# An antibody against a RelE/StbE toxin

The target was an addiction module toxin of the RelE/StbE family from Cruoricaptor ignavus. The site spanned an N-terminal helix, neighbouring strands and loops, and the C-terminal tail.

Target sequence: MAEIEIFWSEIAINQRKDIVKYWNKRNGNSNYSNRLNRLINKKLNTVKLHPKIGTLIENFDARMLHIENFGLVYQLKTNQVRILAFWDQRQDPEKLLEC

Starting antibody Fv: VH: QVQLVQSGAEVKKPGSSVKVSCKASGGNMIDYKISWVRQAPGQGLEWMGWIFALFGRTNYAQKFQGRVIITADESSNTAYMELNSLKSEDTAVYYCAKRATRPYDLPSNDLARGLDIWGQGTMVTVSS VL: DIVLTQTPLSLPVSLGDQASISCRSSQSLLQNKSNNRLHWYLQKPGQSPKLLIYKSSNRFSGVPDRFSGSGSGTDFTLKISRVEAEDLGVYFCSQKLSFGRYTFGAGTKLELK

Structure prediction before any mutation:
Amino acid sequence: MAEIEIFWSEIAINQRKDIVKYWNKRNGNSNYSNRLNRLINKKLNTVKLHPKIGTLIENFDARMLHIENFGLVYQLKTNQVRILAFWDQRQDPEKLLEC
Amino acid sequence: QVQLVQSGAEVKKPGSSVKVSCKASGGNMIDYKISWVRQAPGQGLEWMGWIFALFGRTNYAQKFQGRVIITADESSNTAYMELNSLKSEDTAVYYCAKRATRPYDLPSNDLARGLDIWGQGTMVTVSS
Amino acid sequence: DIVLTQTPLSLPVSLGDQASISCRSSQSLLQNKSNNRLHWYLQKPGQSPKLLIYKSSNRFSGVPDRFSGSGSGTDFTLKISRVEAEDLGVYFCSQKLSFGRYTFGAGTKLELK
Repeated sequence: MAEIEIFWSEIAINQRKDIVKYWNKRNGNSNYSNRLNRLINKKLNTVKLHPKIGTLIENFDARMLHIENFGLVYQLKTNQVRILAFWDQRQDPEKLLEC
Repeated sequence: QVQLVQSGAEVKKPGSSVKVSCKASGGNMIDYKISWVRQAPGQGLEWMGWIFALFGRTNYAQKFQGRVIITADESSNTAYMELNSLKSEDTAVYYCAKRATRPYDLPSNDLARGLDIWGQGTMVTVSS
Repeated sequence: DIVLTQTPLSLPVSLGDQASISCRSSQSLLQNKSNNRLHWYLQKPGQSPKLLIYKSSNRFSGVPDRFSGSGSGTDFTLKISRVEAEDLGVYFCSQKLSFGRYTFGAGTKLELK
């Protein structure tokens, strides 16, 4: 069994769900959102094996991985990876706090 | 369904402190940006500050800087607002409220949606 | 700080009337080309505020469609097409720019004539 546990914050869960809903509605099918979810799961398995692989975000105690046009923002804790956001990769992470 | 339930009314003397609690149910308090807003009798709403415990960050309105301490306790799923050096002007109802984060606003990726869930309020009376 | 000026401060109505409440901001609230950071709340007597409209014109979940918001930049309006008894109370506009601080209007009391 993997030692690292993945924990999704409520913000990140909602962002992921809303992205899936948006593309399903726009496309009239779930093809893209299903592929996106598979890519997310693949990246999470990579993070479990290599927790520090994401790019360090200055002044934020977090790291970022790119999945398509999205950024997966995560924080490394003892035996845990906490997903803080899943949103457009160009977004300023300080908007999580300041919006 | 998220709910915020606050501690009961308090009567305080000038110069003392008050600590108001805000307990979340139906969600994890640490996942929310929690603001504290007060309303003096017959007056409007005044923002005091926020905590976002997931990020270990707080922000205080300049008026309250140095007198207010906002904290959160993950184990009890509760946020707290402590106001020190109370004056009669601090007599108010104190609310906690969480930031709305849905729906995700594509394509802007904007999270700013106002305060969607409010506690019931806590009356704090400071007698001169 | 951004000042929000509401007019009128008191709005007497009869049930079934159309009502209109104005909020003017000392600075533009338009961000990201289309996002006006202006929100509306209703505080019924003895209750906490409740979110009605976010980002100028979007109804919050469960808000009846007789409520509509409009405006951009500095001038905003909340309209109620047919006032019902449950709509009575104090209406606040509020702003929160990204990287800014919350401010609130002084409120508009919607009350029976």

Numbering ran sequentially along each chain. Nobody made or tested these antibodies, so every structure and binding effect here is a prediction. Each step was compared with the baseline, the best design up to that point.

## Around the target's I11 and N14

We began with heavy-chain F52->V, where the phenylalanine lay against the target's I11 and L97. The mutation was predicted to be very harmful. No reliable pose emerged, perhaps because valine was too short to bridge those hydrophobic side chains.

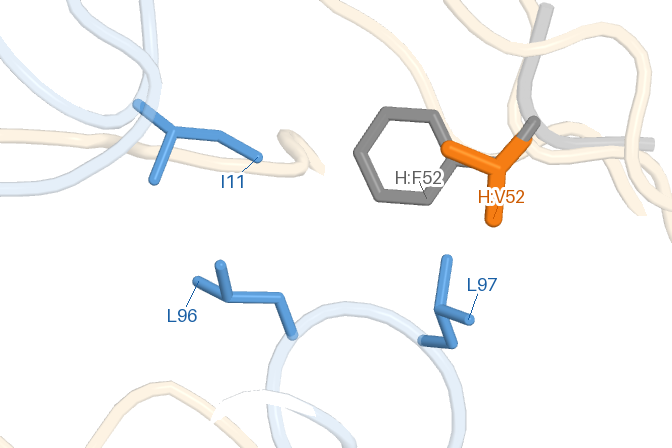
Heavy-chain F52->V near target I11, L96 and L97, with the old side chain gray, the new one orange and the target blue. The close-ups each come from a single predicted structure, whose polar contacts are dashed; the discussion ignores those that don't recur across predictions.

Next came heavy-chain T101->R, replacing a threonine that rested on target I11. This was expected to enhance affinity, and it became the baseline. The arginine only grazed target N14, while heavy-chain L54 gained target S9 and I11 and some other contacts lapsed. The new contacts did not clearly explain the gain.

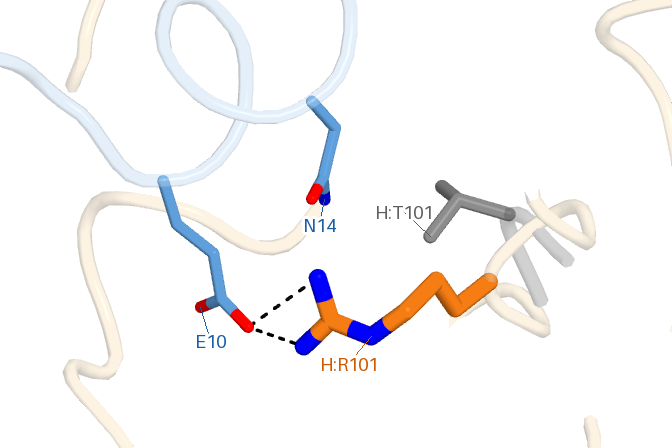
Heavy-chain T101->R near target E10 and N14.

## The light chain and the target's tail

Light-chain R37->H and F99->L came together. The arginine had brushed target E98, and the phenylalanine had packed against target E94 and K95. The pair was predicted to strengthen binding and was carried forward. Histidine made no lasting contact, while leucine kept both neighbours and added packing and a backbone hydrogen bond to E98. Leucine may have fitted the tail better, but neither mutation was tried alone.

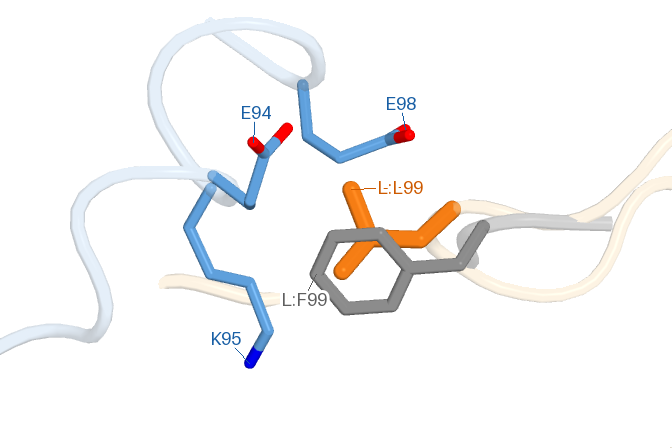
Light-chain F99->L near target E94, K95 and E98.

## Across CDR-H2 and CDR-H3

The following step paired heavy-chain F52->L, at the contact with target I11 and L97, with Y104->I, whose tyrosine packed on target D18 and hydrogen-bonded to it through the backbone. Predicted binding weakened sharply, and no dependable pose remained. As with valine, losing the ring at 52 may have mattered, though Y104->I could share the blame.

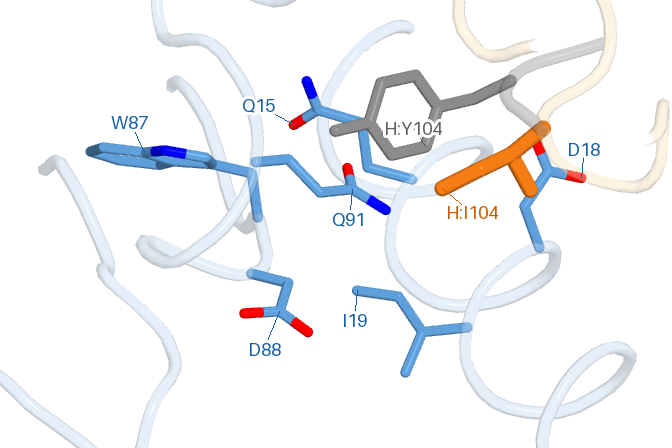
Heavy-chain Y104->I near target Q15, D18, I19 and W87.

Heavy-chain S108->G removed a serine with no persistent target contact. It was predicted to be harmless, with no real gain, so the baseline stood. Glycine skimmed target Q91 and heavy-chain L111 picked up target E98, apparently to little effect.

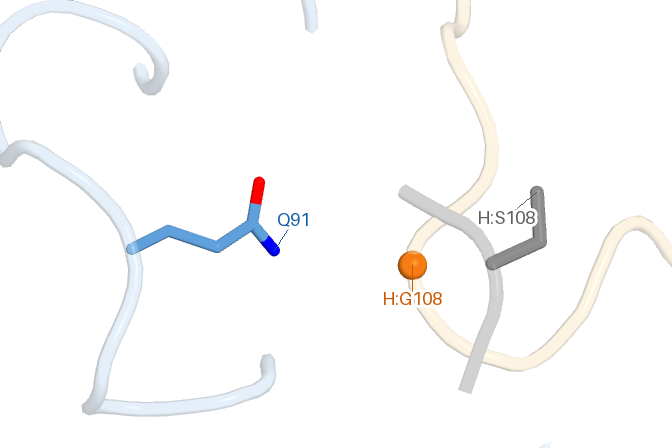
Heavy-chain S108->G near target Q91.

Then heavy-chain L54->F accompanied Y104->N. The leucine had nestled among target S9, I11 and L84, and the tyrosine against target D18. Together they were expected to reduce affinity greatly. Without a trustworthy pose, we could only suspect crowding at 54, lost aromatic packing at 104, or both.

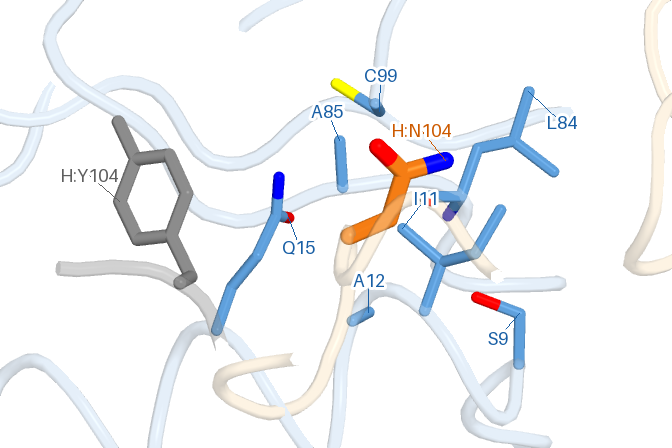
Heavy-chain Y104->N, with target residues including I11, Q15 and L84.

Heavy-chain R57->S was combined with light-chain S98->R. The arginine had formed a salt bridge with target E94, bonded to the backbone of N59 and packed on F60 and L97; the serine had barely reached target K95 and E98. The combination was predicted to diminish binding severely. No convincing pose survived. Serine probably could not span those partners, and the incoming arginine may have been repelled by K95.

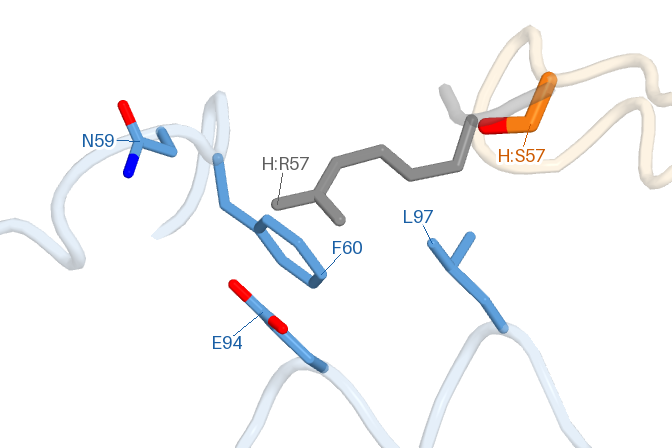
Heavy-chain R57->S near target N59, F60, E94 and L97.

Heavy-chain L106->G and L111->N replaced leucines that packed on the target, the first on I19 and Y22, the second on C99. This step was predicted to boost binding and became the baseline. Glycine hardly touched Y22 and asparagine held no steady contact, but heavy-chain Y104 gained packing on target I19 and F70 and a hydrogen bond to W23. Removing bulk may have let the tyrosine settle in, though the credit belonged to the pair.

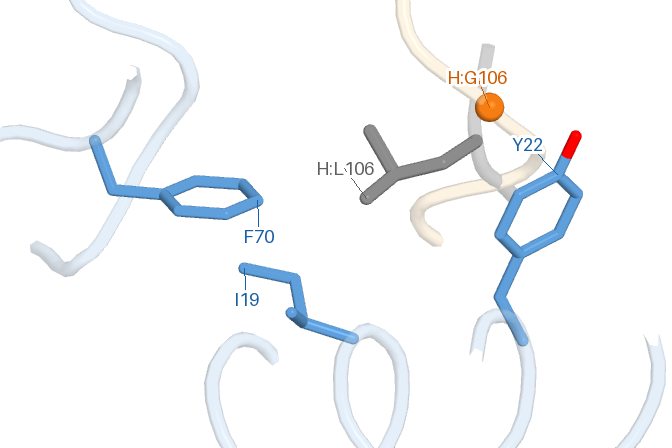
Heavy-chain L106->G near target I19, Y22 and F70.

## Contacts at both ends of the target chain

Heavy-chain D31->F replaced an aspartate that packed against target E10 and hydrogen-bonded to its backbone, despite their like charges. The mutation was predicted to be strongly harmful. The pose shifted, placing phenylalanine on target L84 and A85, while heavy-chain K33 lost target L97 and E98. The backbone bond may have helped position the antibody.

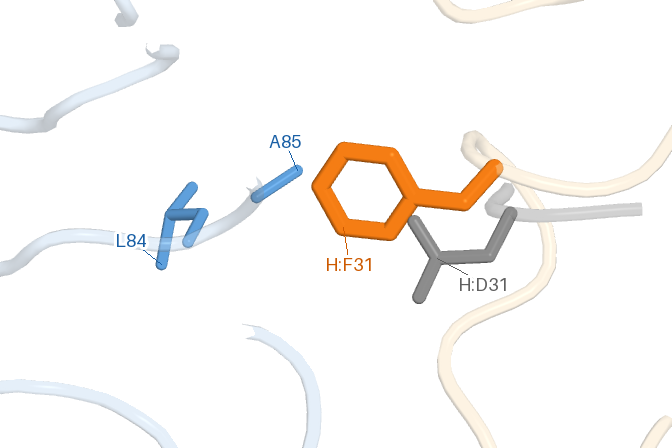
Heavy-chain D31->F near target L84 and A85.

Heavy-chain R101->N was then tried with light-chain L99->V. By now the arginine packed on target N14 and formed a salt bridge with D18, while the leucine held target E94, K95 and E98. Expected affinity fell steeply. In a shifted pose, asparagine had no steady partner and valine lay on target P93. Shortening both side chains probably loosened separate anchors.

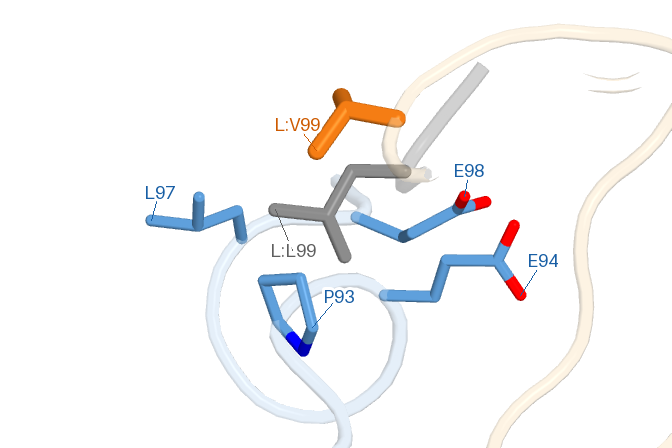
Light-chain L99->V near target P93, E94, L97 and E98.

Heavy-chain D31->Q revisited the aspartate beside target E10. It was predicted to weaken binding greatly. The antibody moved again, with glutamine packing on target I11 and hydrogen-bonding to S9 and the backbone of L84. Both replacements had removed the like charge, so the short aspartate's fit seemed to outweigh any repulsion.

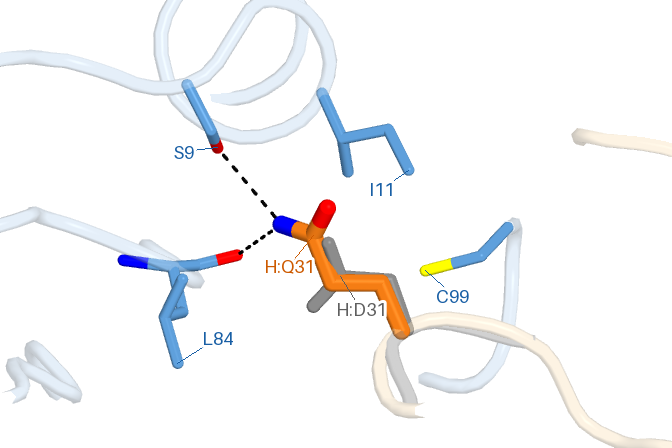
Heavy-chain D31->Q near target S9, I11 and L84.

## CDR-H3 along the N-terminal helix

Heavy-chain Y104->V came with D105->E. The tyrosine had engaged target D18, I19, Y22, W23 and F70, whereas the aspartate only brushed Y22. The pair was expected to reduce affinity. Valine made no stable contact, glutamate still just grazed Y22, and heavy-chain P107 lost W23. Losing the ring was the likelier cause, although it was not isolated.

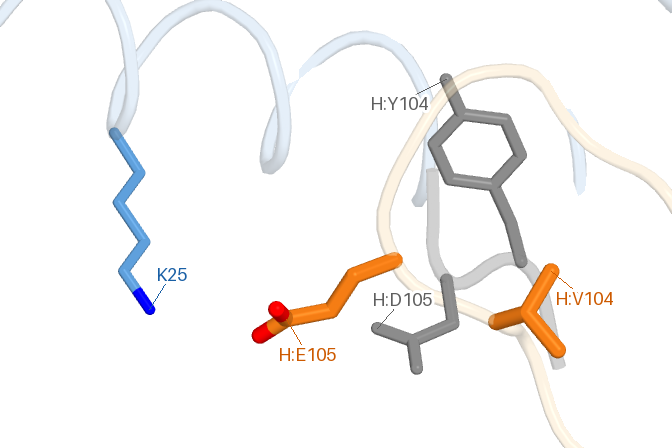
Heavy-chain Y104->V and D105->E, with target K25.

Heavy-chain R101->N, now alone, replaced the arginine touching target N14 and D18. It was predicted to be harmful. Asparagine scarcely reached N14 and lacked the charge for a salt bridge with D18, which likely explained the loss. The steeper fall earlier suggested that light-chain L99->V had added damage.

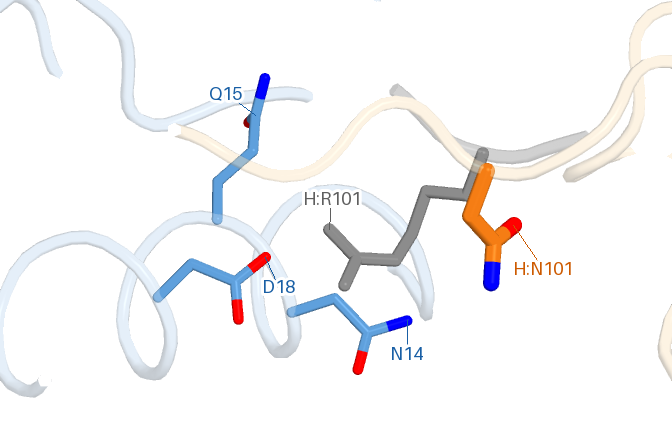
Heavy-chain R101->N near target N14, Q15 and D18.

Heavy-chain P107->G removed a proline resting on target Y22 and W23. Predicted binding was essentially unchanged, and the baseline stayed. Glycine merely brushed target D88, so the proline's packing appeared dispensable.

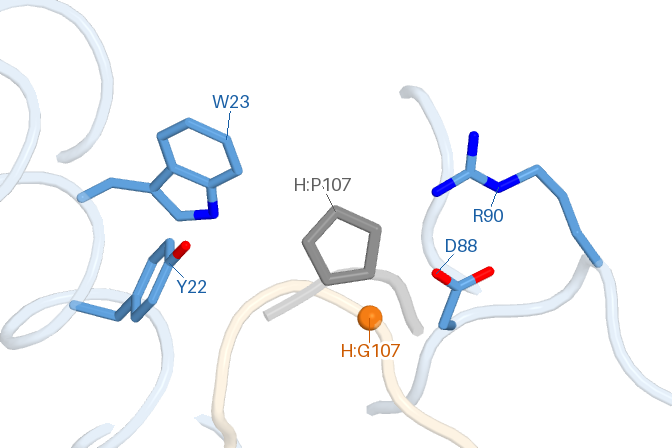
Heavy-chain P107->G near target Y22, W23, D88 and R90.

## Around the target's F60 and L97

Heavy-chain K33->R was paired with F55->L. The lysine had bonded to the backbone of target L97 and formed a salt bridge with E98; the phenylalanine had sat among target F60, L84, L96 and L97. These mutations were predicted to diminish binding markedly. The pose changed, leaving arginine without a steady partner and leucine against target W87, P93 and L96. Keeping charge and hydrophobicity was apparently insufficient when shapes changed.

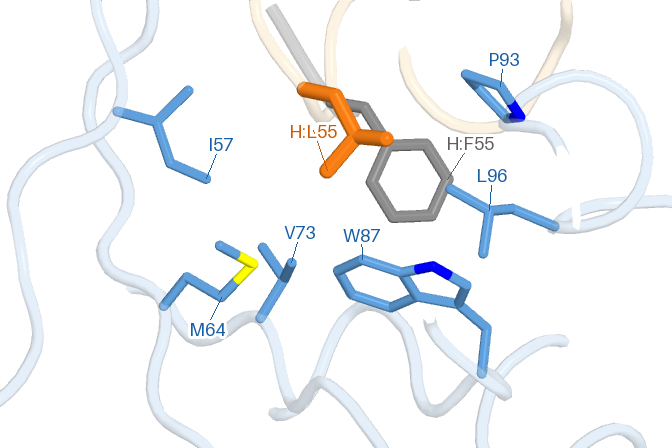
Heavy-chain F55->L, with target residues including W87, P93 and L96.

Heavy-chain Y32->R and R57->F replaced a tyrosine hydrogen-bonded to target E10 and the arginine linking target N59, F60, E94 and L97. They were predicted to be very harmful. In the displaced pose, the new arginine grazed target I11 and phenylalanine lay on F60 and D61. Like serine before it, phenylalanine could not supply the salt bridge, though either mutation might have driven the loss.

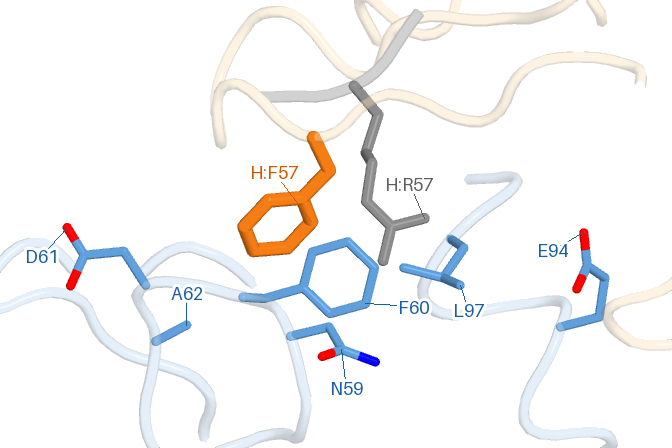
Heavy-chain R57->F near target N59, F60, D61, E94 and L97.

## What the target wanted

The best design carried heavy-chain T101->R, L106->G and L111->N, with light-chain R37->H and F99->L. It was predicted to bind far more strongly than the start, with a confidently modelled interface.

Its sequence: VH: QVQLVQSGAEVKKPGSSVKVSCKASGGNMIDYKISWVRQAPGQGLEWMGWIFALFGRTNYAQKFQGRVIITADESSNTAYMELNSLKSEDTAVYYCAKRARRPYDGPSNDNARGLDIWGQGTMVTVSS VL: DIVLTQTPLSLPVSLGDQASISCRSSQSLLQNKSNNHLHWYLQKPGQSPKLLIYKSSNRFSGVPDRFSGSGSGTDFTLKISRVEAEDLGVYFCSQKLSLGRYTFGAGTKLELK

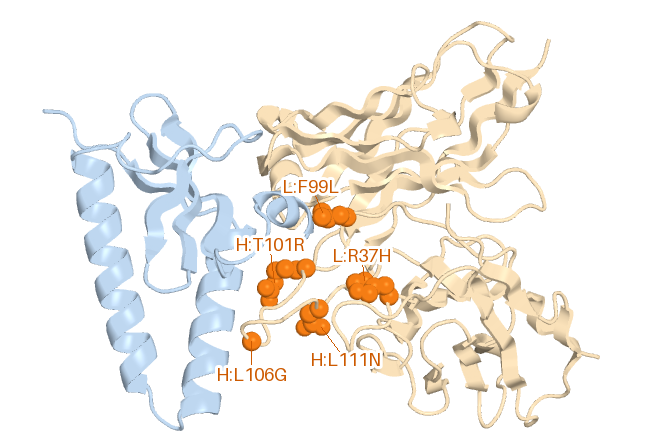
The final complex, with the target pale blue, the antibody pale orange and the changed side chains as orange spheres.

The predictions favored aromatic heavy-chain F52 and F55, alongside L54, over the target's hydrophobic patch of I11, F60, L84, L96 and L97. They also favored an aromatic Y104 against target I19, Y22, W23 and F70, with glycine at heavy-chain 106 and asparagine at 111.

Around that packing, positive side chains met the target's acids: heavy-chain R101 at D18, R57 at E94, and K33 at E98. Heavy-chain D31 and Y32 held target E10, and light-chain L99 lay along the tail. Several of these preferences rested only on paired mutations.

Heavy-chain 107 and 108 each tolerated glycine. The changes to avoid, by these predictions, were shrinking the aromatics, removing the salt-bridging arginines, and putting a larger neutral residue in place of heavy-chain D31.